The target was a DUF4351 domain-containing protein from Pseudomonadota, of which the sequence used may represent a single domain.

Target sequence: MHKHFCAHFWEQQGLEQGLQKGRLEGETSLLERQFIKRFGALTEETRARLRASSSEQRQLWAERIFDALNLEDVFIDD

The starting design was a 72-residue minibinder: MSEKEIIEELWERMERIQDLKLELFDLFLKNSKILPPEVFDRGRKIHASGEPSEEELEERIKKIKEIIEKNR

This is the structural model for those sequences.
């Protein structure tokens, strides 16, 4: 097995990782911008909550932000 | 096309999708009182979807802008 095959394989994995990282960061960044746009500057606690969130949580919050009166309304569980 | 160029193009596309979602959101915040509930609900669903197409978002924004113009 040539070393070139291993290097090529890692280069391909880096592209997929970059794409997935970009999607995850994009979802988080979008919510952060929307929170700021509607509610103003965020506390570090809120930023940490966004960083720790799952994709399912972010999709739920993305629906709620349209109706929320404040940031706490977005995070209330049903 | 190089891997760097592919990554840059995809990042630019993702940024474009984010910008369109922000524009859609801003239109709803500013115009919620004059938008039909059906338009609001459909926009909410597209905004919340995991991977909407740029074309879907652009079409929705265009329709909302047309409604706003007719009601002004």
């Amino acid at each position: 097995m040539h070393k070139h095959f291993c290097a090529h394989f890692w280069e391909q994995q880096g592209l997929e990782q970059g794409l997935q990282k970009g999607r995850l960061e994009g979802e988080t960044s979008l919510l952060e911008r929307q929170f700021i746009k509607r509610f103003g500057a965020l506390t570090e606690e809120t930023r940490a909550r966004l960083r720790a969130s799952s994709s399912e949580q972010r999709q739920l919050w993305a629906e709620r932000i349209f109706d929320a009166l404040n940031l706490e309304d977005v995070f209330i569980d049903d | 096309m190089s891997e760097k160029e592919i990554i840059e193009e995809l990042w630019e596309r993702m940024e474009r999708i984010q910008d369109l979602k922000l524009e859609l959101f801003d239109l709803f915040l500013k115009n919620s009182k004059i938008l039909p509930p059906e338009v609001f609900d459909r926009g909410r669903k597209i905004h919340a979807s995991g991977e909407p197409s740029e074309e879907e978002l652009e079409e929705r924004i265009k329709k909302i802008k047309e409604i706003i113009e007719k009601n002004r």

The site was helical. It ran from a glycine-rich stretch around target Leu15, Leu19 and Gly22, past Leu30, Gln34 and the basic Arg33, Lys37 and Arg38, to Phe66 and its acidic neighbours Glu63 and Asp67. All structures and binding outcomes came from computation rather than measurement. Each variant was made from, and compared with, the best design so far, termed the baseline.

## Variant 1: H47S

In the binder's second helix, H47S replaced a histidine that hydrogen-bonded to target Gln34 and lay against Phe66. By the model's reckoning, the variant was a weaker binder than the baseline, and it was discarded. It could not be placed reliably on the target, perhaps because serine was too short to reach either partner.

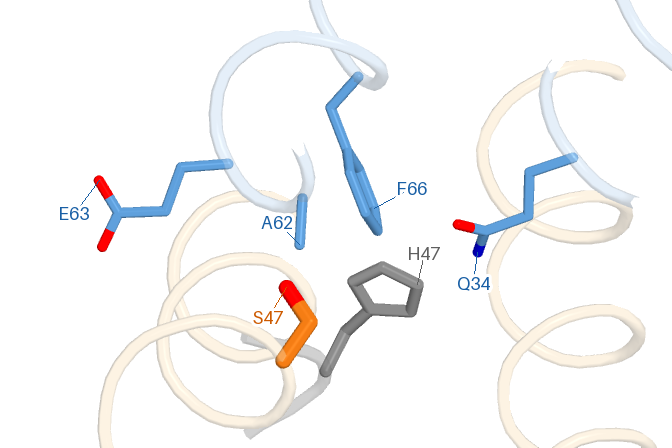
H47S, superposed on the earlier pose, with the old side chain in gray, the new in orange and target Gln34, Ala62, Glu63 and Phe66 in blue. Throughout, dashed lines are the polar contacts of just the one model drawn; the description keeps to bonds found in a majority of the models.

## Variant 2: I7V

I7V trimmed a first-helix isoleucine that rested on target Leu15. The binder bearing it was predicted to perform like the baseline, which was retained. Valine still met Leu15, and binder Glu3 gained contact with target Trp10, so the extra carbon appeared dispensable.

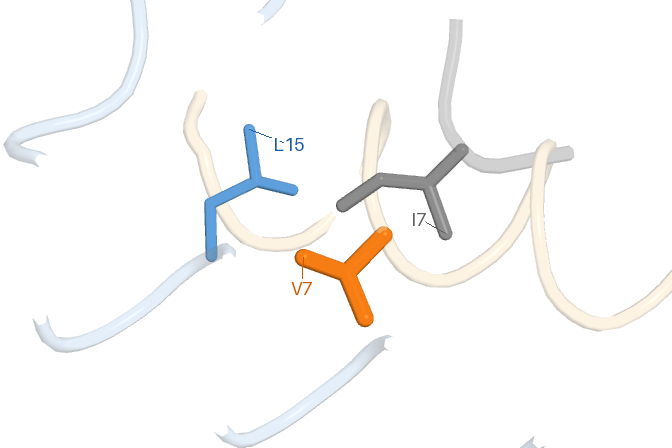
I7V beside target Leu15.

## Variant 3: K21L

K21L removed the charge from a first-helix position in contact with target Leu30. Following this mutation, the modelled complex showed impaired binding, and lysine was kept. No dependable binding geometry emerged. Lysine's long, flexible chain may have fitted against Leu30 in a way that branched leucine could not.

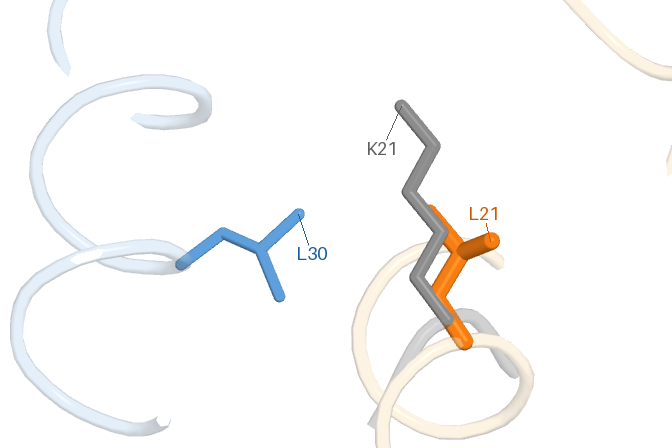
K21L, superposed on the earlier pose, beside target Leu30.

## Variant 4: Q18N

Q18N shortened a first-helix glutamine that lay over target Gly26 and hydrogen-bonded to Arg33. The computed verdict was improved binding, and the variant became the baseline. Asparagine instead hydrogen-bonded to the backbone of Gly26. Glycine leaves its main chain accessible, which probably suited the shorter amide.

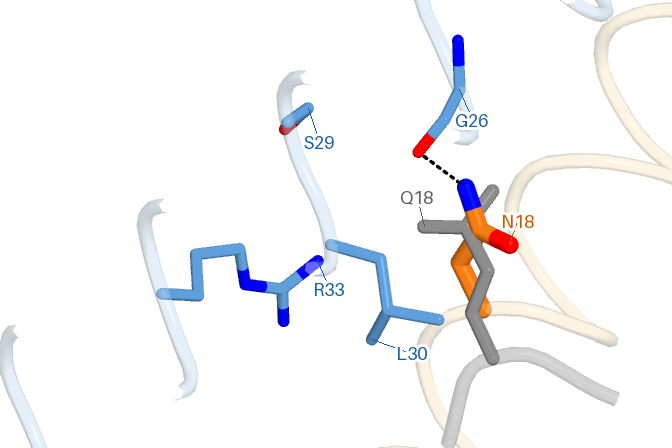
Q18N among target Gly26, Ser29, Leu30 and Arg33.

## Variant 5: F28M/S32R

F28M/S32R altered the end of the binder's first helix, where Phe28 touched target Phe66 and Ser32 had no lasting partner. The variant's predicted affinity was far higher than the baseline's, and both mutations were carried forward.

Binder Met28 stayed against target Phe66, while Arg32 hydrogen-bonded to that residue's backbone and formed a salt bridge with target Asp67. Binder His47 gained packing and a backbone hydrogen bond at target Ala62, although binder Asp19 lost its salt bridge to target Arg33. The arginine's new bonds offered a plausible explanation, but neither mutation was tested alone.

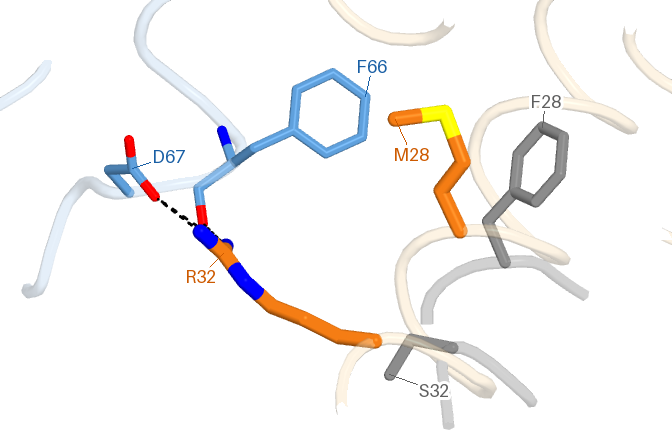
F28M/S32R beside target Phe66 and Asp67.

## Variant 6: R44S

R44S removed a second-helix arginine that lay across target Glu63 and Phe66 and formed a salt bridge with Asp67. The model judged the variant a far weaker binder, and it was rejected. Serine made no persistent contact, and binder Phe25, His47 and Ala48 lost interactions with target Arg38, Gln34 and Ala62, respectively. Arginine's reach and charge probably helped to seat this whole region.

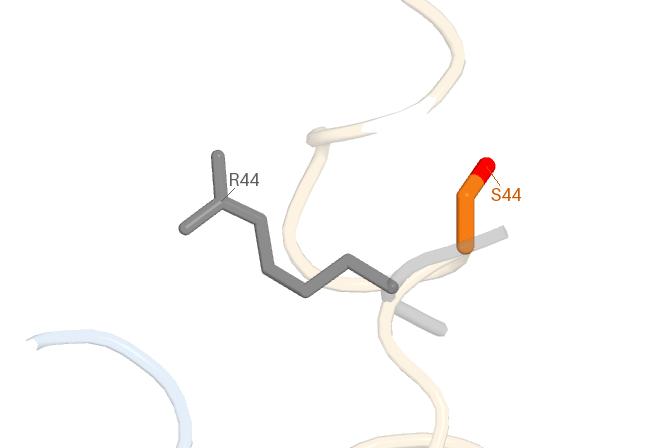
R44S, with the old binder superposed on the new pose and no target residue near enough to draw.

## Variant 7: E8K/S49Q

E8K/S49Q changed binder Glu8, a first-helix residue without a regular target partner, and Ser49, a loop residue that grazed target Gln59. The binder bearing both fell far short of the baseline in the predictions, and neither was kept.

Neither new side chain engaged the target steadily. Binder Glu12 lost a salt bridge to target Lys3, binder Asn18 lost its hold on target Gly26 and Leu30, and binder Arg32 approached the like-charged target Arg38. Contacts at the mutated positions did not explain these shifts, or show which mutation caused them.

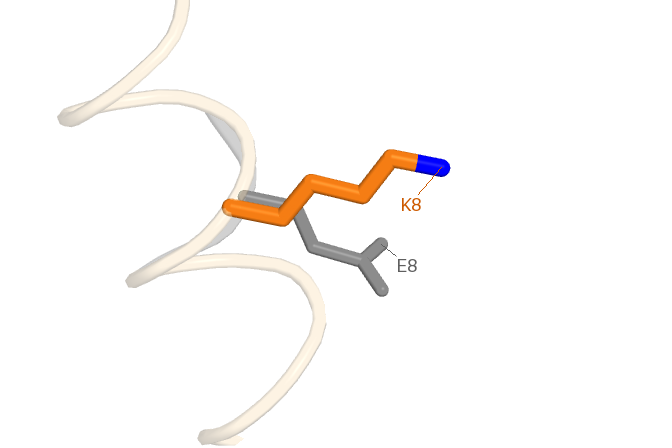
E8K, with the old binder superposed on the new pose and no target residue near enough to draw.

## Variant 8: L22Q

L22Q replaced a first-helix leucine nestled among target Leu30, Arg33 and Gln34. Following the mutation, predicted binding was severely impaired, and leucine was retained. The variant had no reliable bound arrangement. The leucine had probably covered nonpolar parts of these side chains, where an amide would be costly to bury.

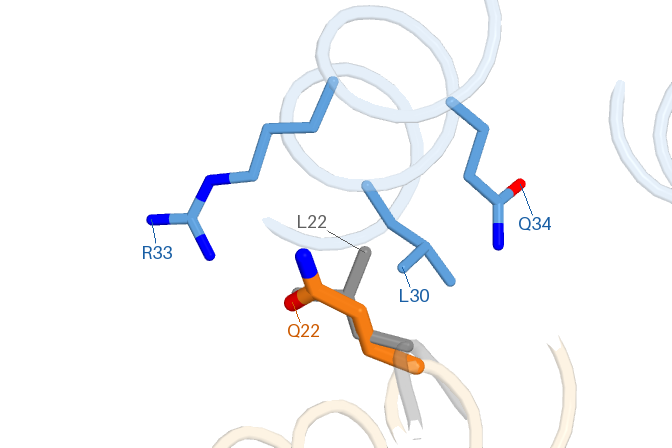
L22Q, superposed on the earlier pose, among target Leu30, Arg33 and Gln34.

## Variant 9: W11F

W11F reduced a first-helix aromatic residue that contacted target His2, Cys6 and Gly22. The modelled verdict was essentially unchanged binding, and the baseline stood. Phenylalanine only brushed target Trp10, suggesting that the tryptophan's contacts contributed little in this background.

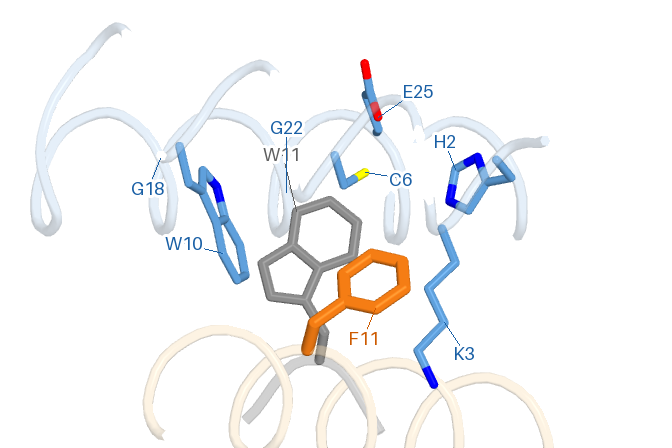
W11F with nearby target residues, including His2, Cys6, Trp10 and Gly22.

## Variant 10: A48K

A48K introduced a long, charged side chain where a second-helix alanine sat against target Ala62 and Glu63. Computed affinity was far lower than the baseline's, and the variant was set aside. No trustworthy pose was obtained. Although lysine might have paired with Glu63, there was probably too little room for it.

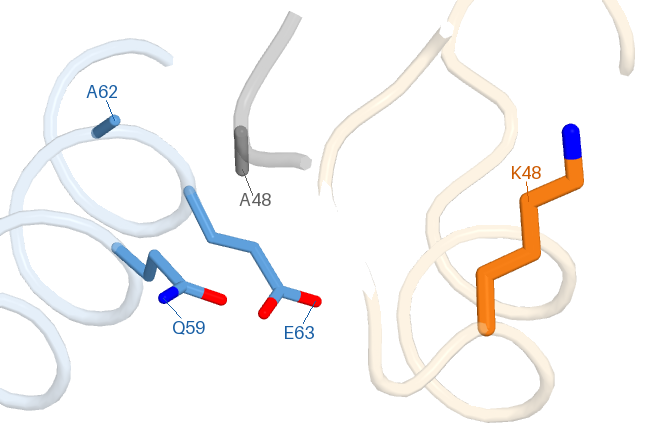
A48K, superposed on the earlier pose, beside target Gln59, Ala62 and Glu63.

## Variant 11: I7V

I7V recurred on the current baseline, in which binder Ile7 touched target Trp10 and Leu15. By the model's reckoning, this variant was a stronger binder, and it became the baseline. Valine kept both contacts, while the distant binder Arg44 gained a hydrogen bond to the backbone of target Glu63. Local contacts did not explain the gain, and the earlier neutral result implied that it depended on the rest of the binder.

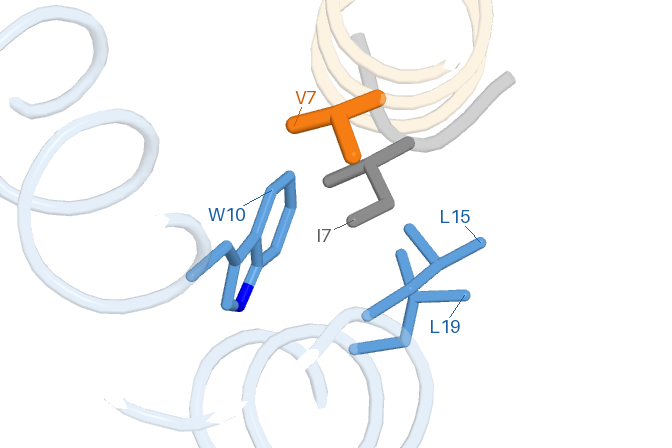
I7V among target Trp10, Leu15 and Leu19.

## Variant 12: H47R

H47R replaced the second-helix histidine, which now hydrogen-bonded to target Gln34 and the Ala62 backbone and rested against Ala62 and Phe66. The binder bearing it was predicted to underperform the baseline by a wide margin and was dropped. Arginine touched only target Gln59, and binder Arg44 lost its backbone bond to target Glu63 and its contact with Phe66. As serine had also fared worse, the position seemed to depend on histidine's particular size and bonding geometry.

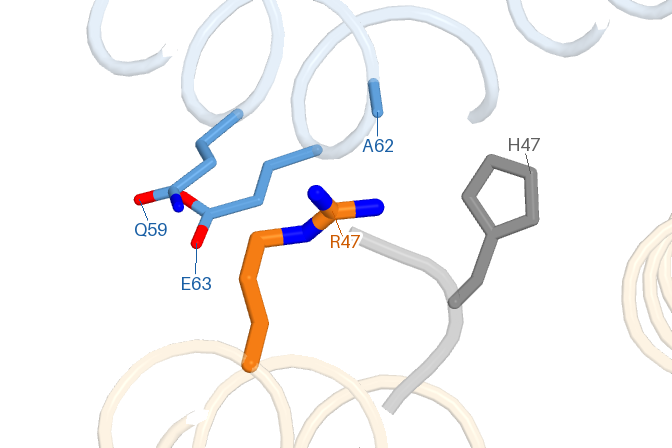
H47R beside target Gln59, Ala62 and Glu63, with the old binder superposed on the new pose.

## Variant 13: L10Y

L10Y enlarged a first-helix residue whose only partner was target Leu19. Following this mutation, the modelled complex showed improved binding, and the variant became the baseline. Tyrosine spanned target Leu19, Gly22 and Arg23, its flat ring probably suiting the shallow surface left by glycine. Binder Ile6 gained contact with target Leu15, and binder Val7 and Trp11 with target Gly18, while binder Met14 left Gly22.

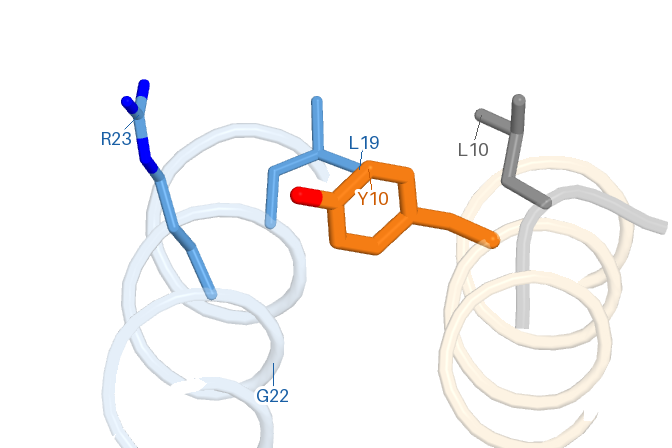
L10Y beside target Leu19, Gly22 and Arg23.

## Variant 14: F40A/A48I

F40A/A48I changed two residues in the binder's second helix: Phe40, which touched target Phe66, and Ala48, which touched target Ala62 and Glu63. The predicted verdict was sharply reduced binding, and neither was adopted. Binder Ala40 made no sustained contact, while Ile48 met target Glu63 and Phe66. Binder Leu29 also parted from Phe66, and binder Arg44 lost its bond to the Glu63 backbone. Lost aromatic packing, crowding by isoleucine, or both could have been responsible.

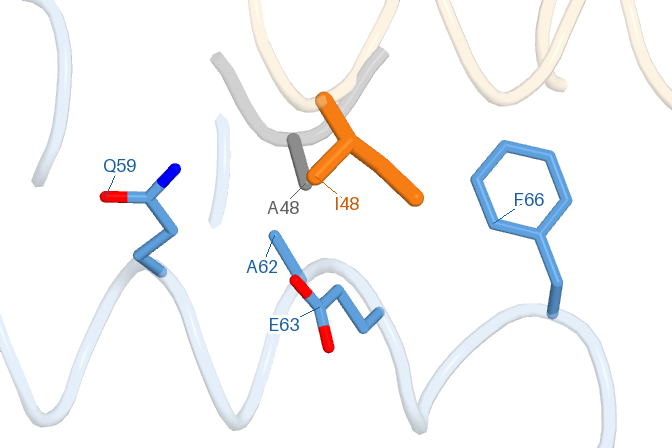
A48I among target Gln59, Ala62, Glu63 and Phe66.

## Variant 15: R44N

R44N substituted a short amide for the binder arginine that engaged target Glu63, Phe66 and Asp67. Expected affinity was far below that of the baseline, which stayed in place. Asparagine held no stable contact, and binder Arg32 lost its bond to the Phe66 backbone. As with serine, a polar group apparently could not replace arginine's length and charge.

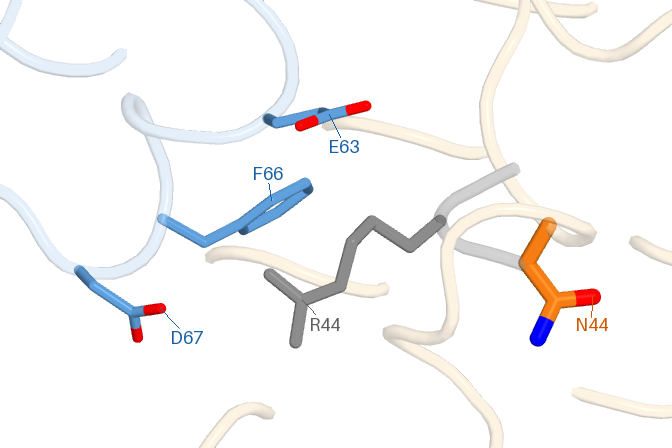
R44N near target Glu63, Phe66 and Asp67.

## Variant 16: E3I

E3I replaced a glutamate early in the binder's first helix that touched target Leu15 and the like-charged Glu11. The model rated the variant about as good a binder as the baseline, and it was not carried forward. Isoleucine contacted Leu15 alone, so any relief from repulsion may have been offset by lost packing.

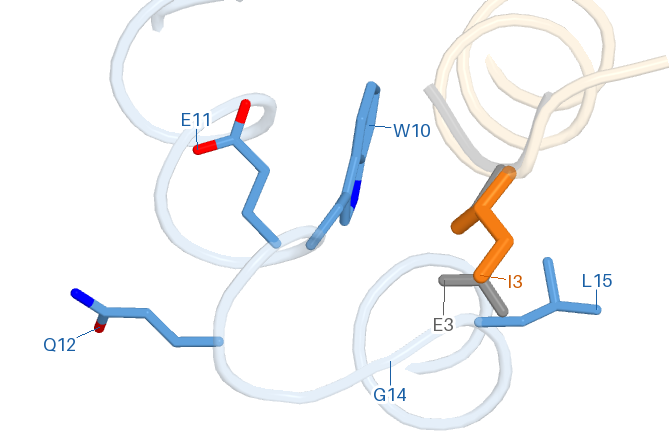
E3I with nearby target residues, including Glu11 and Leu15.

## The preferred interface

The best design overall was variant 13, which carried I7V/L10Y/Q18N/F28M/S32R. It had a confidently modelled interface and was predicted to bind far better than the starting design.

Final sequence: MSEKEIVEEYWERMERINDLKLELFDLMLKNRKILPPEVFDRGRKIHASGEPSEEELEERIKKIKEIIEKNR

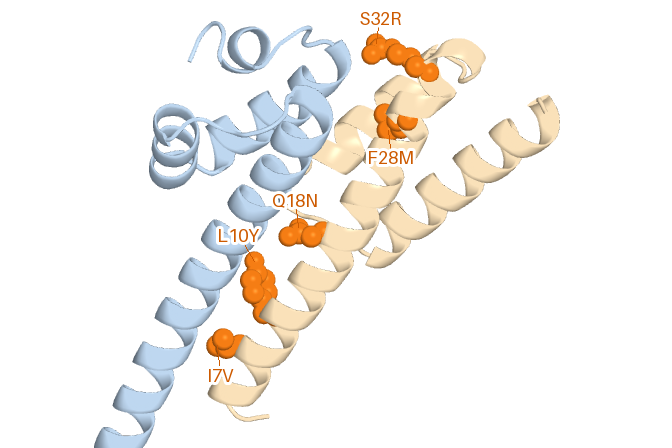
The final complex, with the target in pale blue, the binder in pale orange and side chains that differ from the start as orange spheres.

The predictions favored a binder that surrounded target Phe66 with nonpolar side chains, here Phe25, Met28, Leu29 and Phe40, and reached target Asp67 and the nearby backbone with arginines at positions 32 and 44. The evidence was most direct for Arg44, since Met28 and Arg32 were tested only together. Beside these, the binder fared best with histidine at 47 and a small alanine at 48. Around target Leu30, the preferred binder residues were a hydrophobic Leu22, a flexible Lys21 and a short amide, Asn18, bonded to the backbone of target Gly26. Along the glycine-rich stretch, the predictions favored a broad tyrosine ring at binder position 10 and, depending on background, valine at 7, while positions 3 and 11 tolerated the substitutions tried. They argued against shortening binder Arg44, replacing His47, making position 22 polar, or placing leucine at 21 or lysine at 48, and against the pairs E8K/S49Q and F40A/A48I.